Substitutions in a minibinder against an Ig-like domain-containing protein

The target is an Ig-like domain-containing protein from Boreoeutheria.

Target sequence: MAAGRAAPPRCRPRLLLPLLLLLLLPAPSDGLGHSAELAFAVEPSDDVAVPGQPVVLGCKVEGTPPVRITWRKNGVELPESTHSTVLANGSLMIRHFLLDGGGGPSDEGDYECVAQNRFGLVVSRKARIQAAILLAV

Starting binder sequence: SRRIGFIVIIGRGRVILARTADEAFREMLRIYTQLARRGRFEKARAIEENVMNVFRQERVSRRKLRRYRRAFRRIARYYLRLAAQ

All structures here are modelled, and effects on binding are predicted from them rather than measured.

1. In the binder's first strand, I9 lies against target I133 and shares a backbone hydrogen bond with it. What does I9Y do? The variant is far inferior by the score to the parent sequence, the best design so far. It cannot be placed reliably on the target, perhaps because tyrosine is too bulky for the space beside I133.

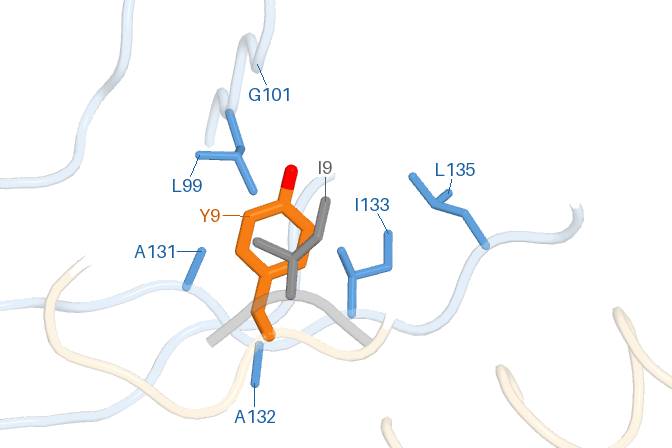
I9Y overlaid on the parent pose near target I133 and L135, with the old side chain gray, the new one orange and target residues blue. These views use one predicted model apiece and draw its polar contacts as dashes; the description keeps to bonds found in a majority of the models.

2. Binder strand residue F6 touches target L134 and A136, while binder loop residue R40 forms a salt bridge with target D47. How does F6H/R40K fare? The pair is predicted to be harmless, but is not adopted. H6 still touches L134 and K40 finds no lasting partner, suggesting that this salt bridge is dispensable.

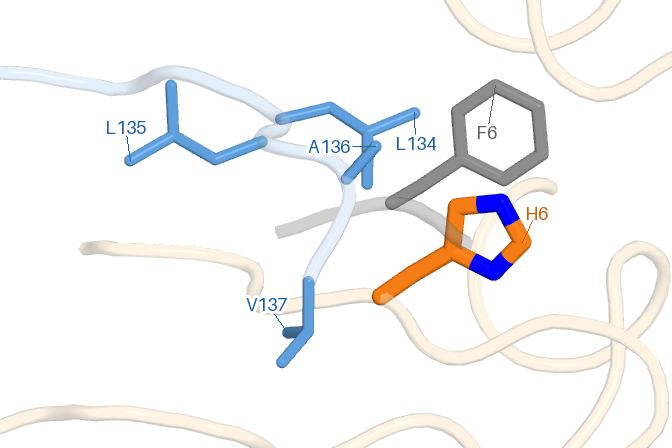
F6H beside target L134 and A136.

3. What follows from I7R/R38M? Binder I7 pairs with the backbone of target L135 and touches V137, while R38, in the binder's first helix, grazes target D46 and D47. The computed effect is neutral, and the parent sequence stays. M38 has no stable contact, but R7 keeps both interactions, probably because backbone pairing can survive a change of side chain.

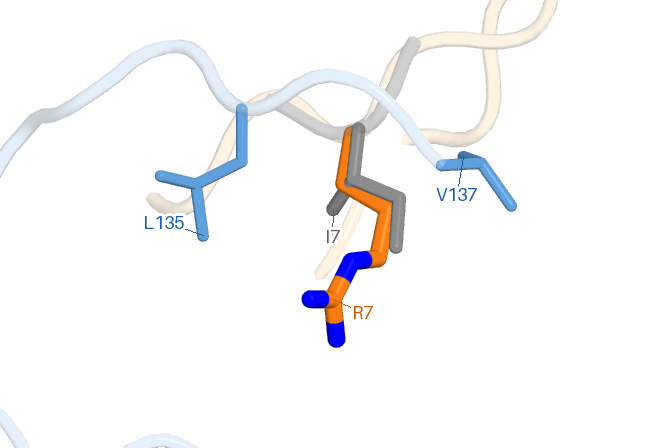
I7R beside target L135 and V137.

4. The backbone of binder loop residue R12 hydrogen-bonds to target E108. Does R12G matter? By the score it is about level with the parent sequence, which is retained. G12 only brushes target E108 and Q130, so neither the bond nor the arginine side chain seems to contribute much.

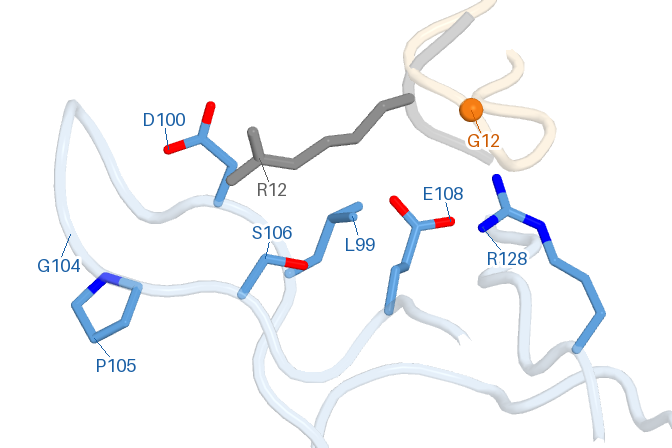
R12G near target E108 and R128.

5. V51, in the binder's second helix, rests on target L134. What is the effect of V51P? It is predicted to be very harmful and is dropped. No dependable binding arrangement emerges. Proline lacks the amide hydrogen used in helical hydrogen bonding, so it may distort the helix facing L134.

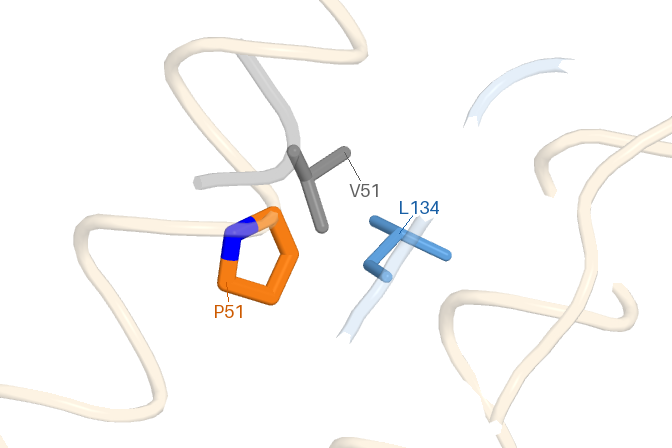
V51P beside target L134.

6. On the same helix, N50 touches target L134 and hydrogen-bonds to its backbone. How does N50Q compare? This substitution is computed to be unfavorable, so N50 stays. The variant's placement is uncertain, but glutamine's extra methylene may carry the amide beyond the position that suits this bond.

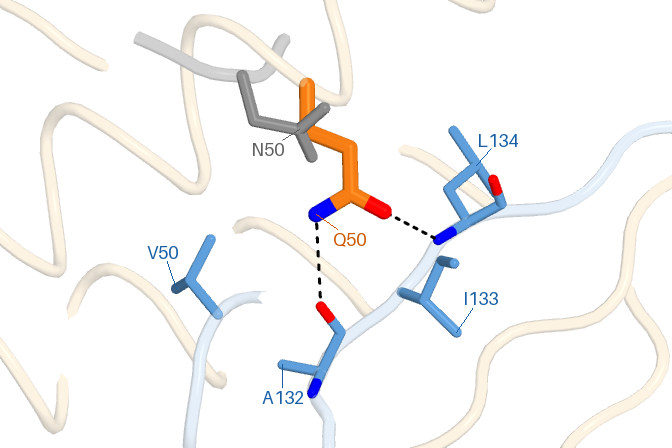
N50Q near target I133 and L134.

7. What happens with M28Y, at a first-helix position where the binder meets target I133 and L134? By the score, the variant is much inferior and is set aside. Modelling yields no convincing complex. A flexible methionine plausibly fits against these hydrophobic residues where a rigid ring with a polar tip cannot.

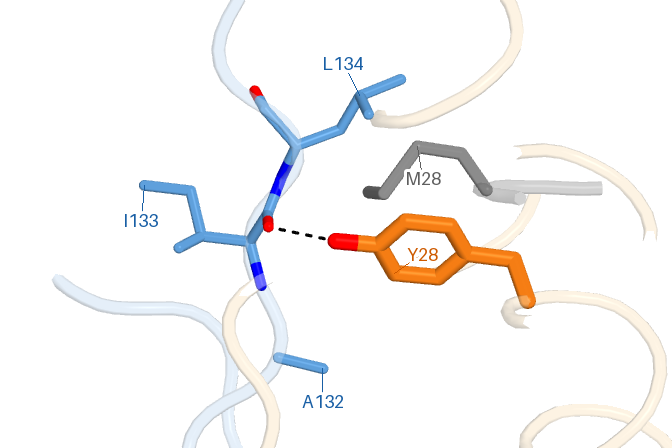
M28Y near target A132, I133 and L134.

8. R3, in the binder's opening loop, lies against target A136 and V137. What does R3Y bring? It is predicted to be harmless, with no gain to carry forward. Y3 makes no persistent contact with the target, which suggests that this loop position matters little.

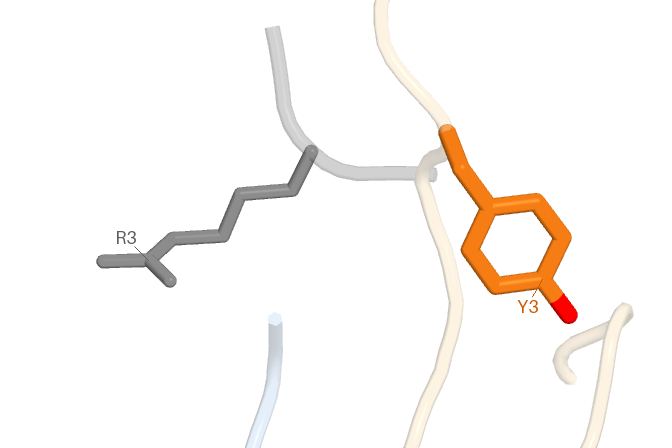
R3Y with the parent binder overlaid on the new pose and no target residue near enough to draw.

9. K43, in the binder's second helix, touches target D47 and forms a salt bridge with it. How does K43Y turn out? The variant is far superior by the score and becomes the parent sequence. Y43 contacts target D47 and V55 and hydrogen-bonds to the backbone of V56, while binder R40 gains packing against D47. The broad ring and its hydroxyl likely more than repay the lost charge pair.

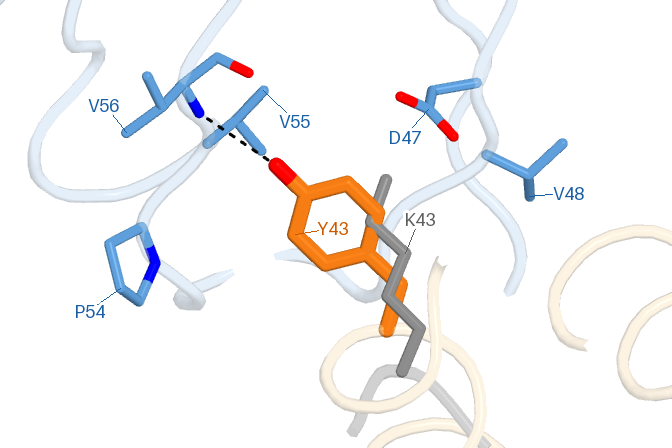
K43Y among target D47, V55 and V56.

10. Binder strand residue G5 shares a backbone hydrogen bond with target V137. What comes of G5R? It is computed to be favorable and joins K43Y in the parent sequence. R5 keeps the bond, while binder I4 loses its own to V137. These contacts do not explain the gain, though replacing flexible glycine may steady the strand.

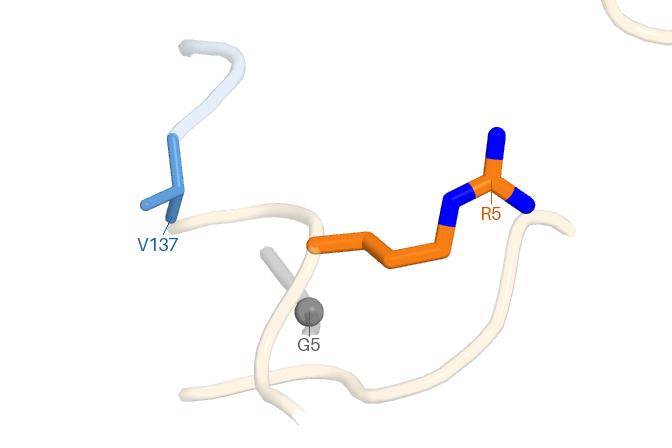
G5R beside target V137.

11. In the current parent sequence, I31 of the first helix touches target V48. Does I31L make a difference? The prediction is essentially unchanged, and I31 is kept. L31 also reaches V48, although binder M28 loses contact with target I133. Either of these similarly sized hydrophobic residues appears adequate.

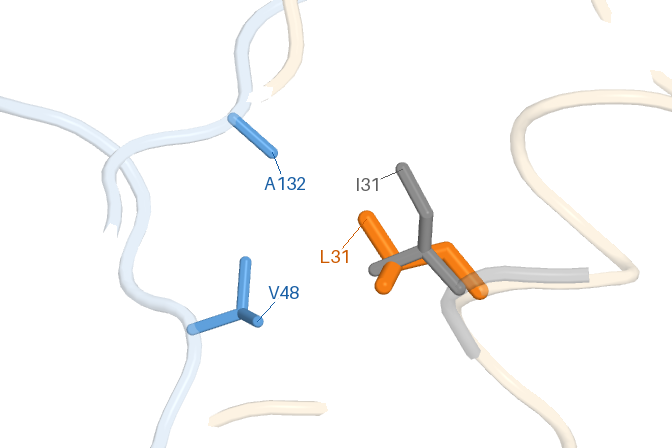
I31L near target V48 and A132.

12. A46 and V51, in the binder's second helix, sit against target V50 and L134, respectively. What does A46E/V51I do? The pair is computed to be strongly unfavorable and is discarded. Its position on the target cannot be resolved. A charge beside hydrophobic V50 or added bulk beside L134 could be responsible, but the two effects are not separated.

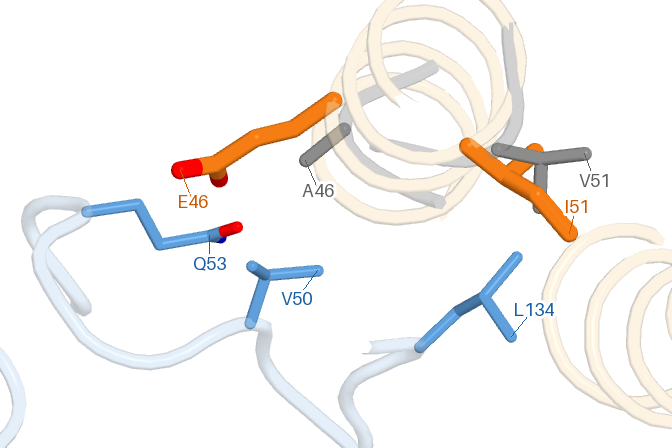
A46E/V51I overlaid on the parent pose near target V50, Q53 and L134.

13. How does the binder respond to F6Y, where the strand's phenylalanine meets target L134 and A136? The substitution is predicted to be harmless, and the parent sequence stands. Y6 preserves both contacts, presumably because the ring does the packing and the added hydroxyl is easily accommodated.

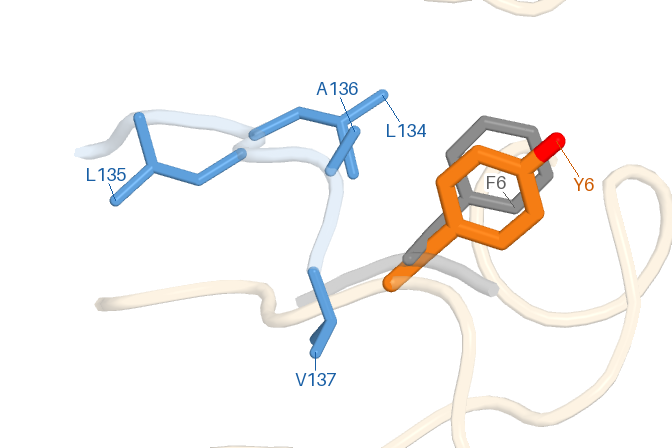
F6Y beside target L134 and A136.

14. With binder A46 against target V50 and binder V51 against target L134, what is the result of A46Q/V51I? This helix variant is markedly inferior by the score and is not kept. Q46 touches target V50 and Q53, and I51 still meets L134, so the contacts offer no clear explanation. V51I is common to both unfavorable pairs, but a need for a small residue at binder position 46 fits equally well.

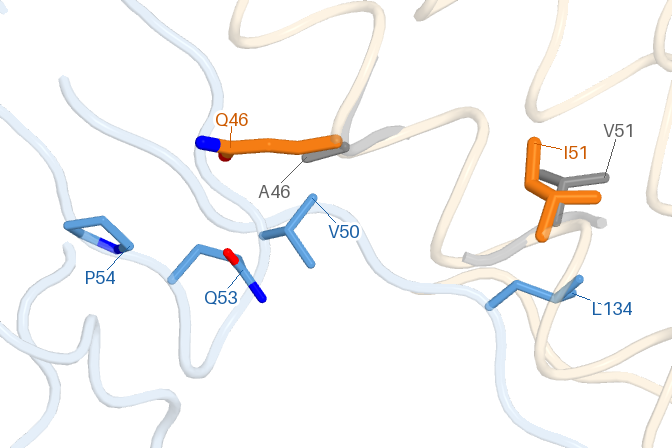
A46Q/V51I near target V50, Q53 and L134.

15. Binder strand residue I7 bonds to the backbone of target L135 and touches V137, while binder loop residue I10 skims target A131 and A132. How does I7L/I10D fare? The pair is predicted to be helpful, and both substitutions enter the parent sequence. L7 and D10 keep the old contacts. Elsewhere, binder I9 gains target A131, and binder Y43 gains target A49 and V50. Binder F6 and R40 lose packing against target A136 and D47, respectively, and binder R38 loses a hydrogen bond to the backbone of target D46. A shift in overall fit may explain the gain, which cannot be assigned to either substitution alone.

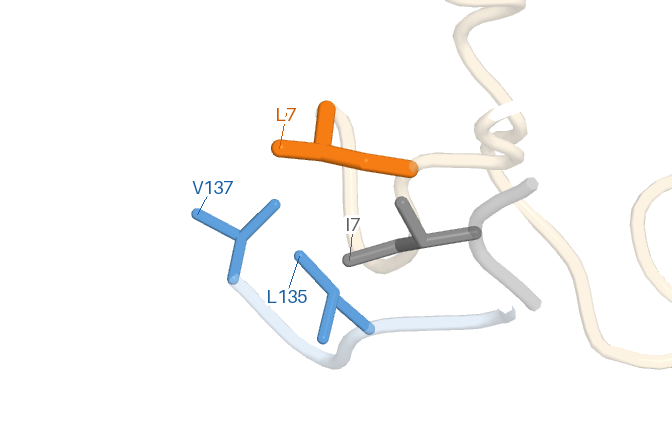
I7L beside target L135 and V137.

16. Binder Y43 now lies against target A49, V50 and Q53 and bonds to the backbone of P54, while binder L7 meets target L135 and V137. What about L7I/Y43R? The combination is computed to be unfavorable, leaving the parent sequence in place. I7 keeps the strand contacts, and R43 forms a salt bridge with target D47 and a hydrogen bond to the backbone of V48. Among other shifts, binder I9 loses target A131. Losing the ring's packing may outweigh the new salt bridge, although L7I could also contribute.

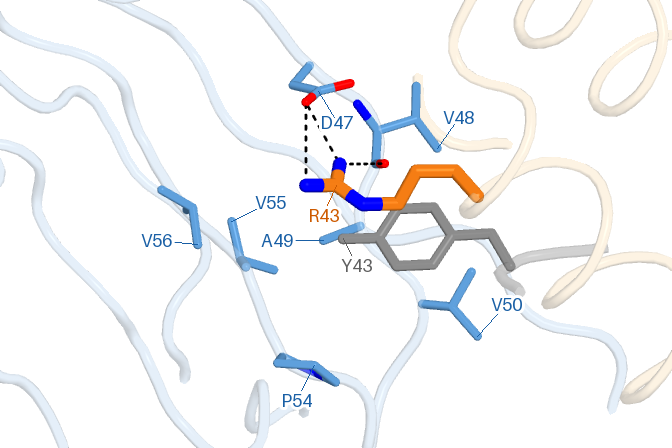
Y43R among target D47, V48, A49, V50 and P54.

17. What does V51W do to the binder's second helix, where valine contacts target L134? It is predicted to be harmful, and V51 remains. W51 hardly engages L134. Binder L35 and Y43 gain contacts with target V48, but Y43 loses those with A49 and P54. Tryptophan is probably too large for this site and may displace the helix.

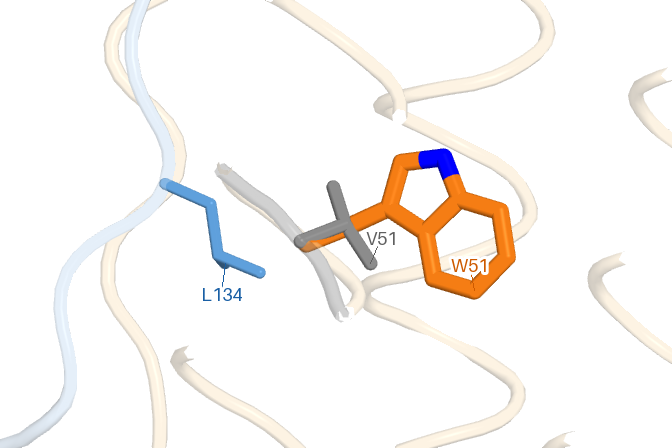
V51W beside target L134.

18. Binder strand residue F6 rests on target L134, and binder loop residue G13 lightly touches target Q130. How does F6A/G13Y compare? By the score it is far inferior, and it is rejected. No trustworthy model of the complex results. Removing the ring may leave a gap over L134, or the loop may need glycine's flexibility, and neither substitution is tested alone.

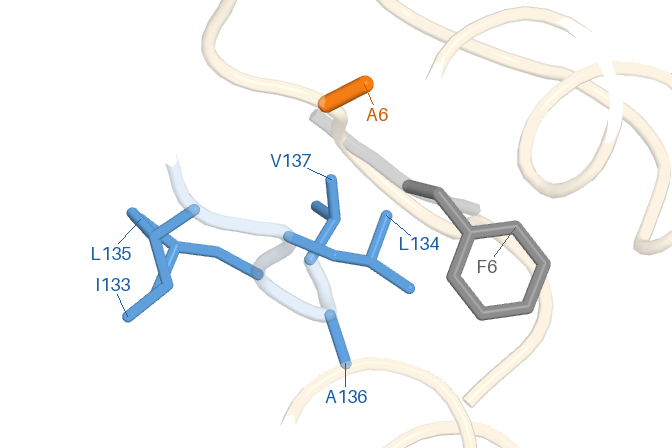
F6A overlaid on the parent pose near target L134 and A136.

The best design overall carries G5R/I7L/I10D/K43Y. It is far superior to the starting binder by the score, and its interface is predicted with confidence.

Final binder sequence: SRRIRFLVIDGRGRVILARTADEAFREMLRIYTQLARRGRFEYARAIEENVMNVFRQERVSRRKLRRYRRAFRRIARYYLRLAAQ

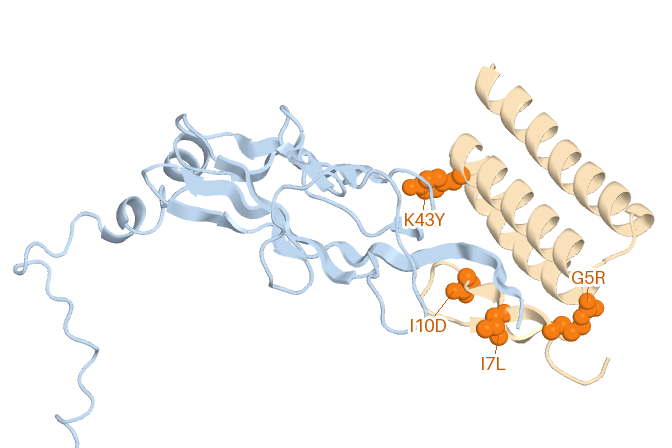
The final complex, with the target pale blue, the binder pale orange and side chains that differ from the start as orange spheres.

The predictions favor a binder that pairs its backbone with the target's C-terminal stretch, through binder positions 5, 7, 9 and 11 opposite target V137, L135, I133 and A131. Arginine is preferred to glycine at 5, and isoleucine to tyrosine at 9. Position 7 is more tolerant, with leucine favored in combination with D10. Around target L134, the favored binder places flexible M28, a ring at 6, the short amide of N50, compact V51, and hydrophobic V54 and F55. The largest predicted gain comes from tyrosine at binder position 43, which offers both packing and a hydrogen bond to the target backbone, whereas salt bridges to target D47 seem less important.

In the binder, the predictions argue against tyrosine at 9 or 28, glutamine at 50, and proline or tryptophan at 51. They also disfavor A46E/V51I, A46Q/V51I, L7I/Y43R and F6A/G13Y, though that evidence applies only to the pairs.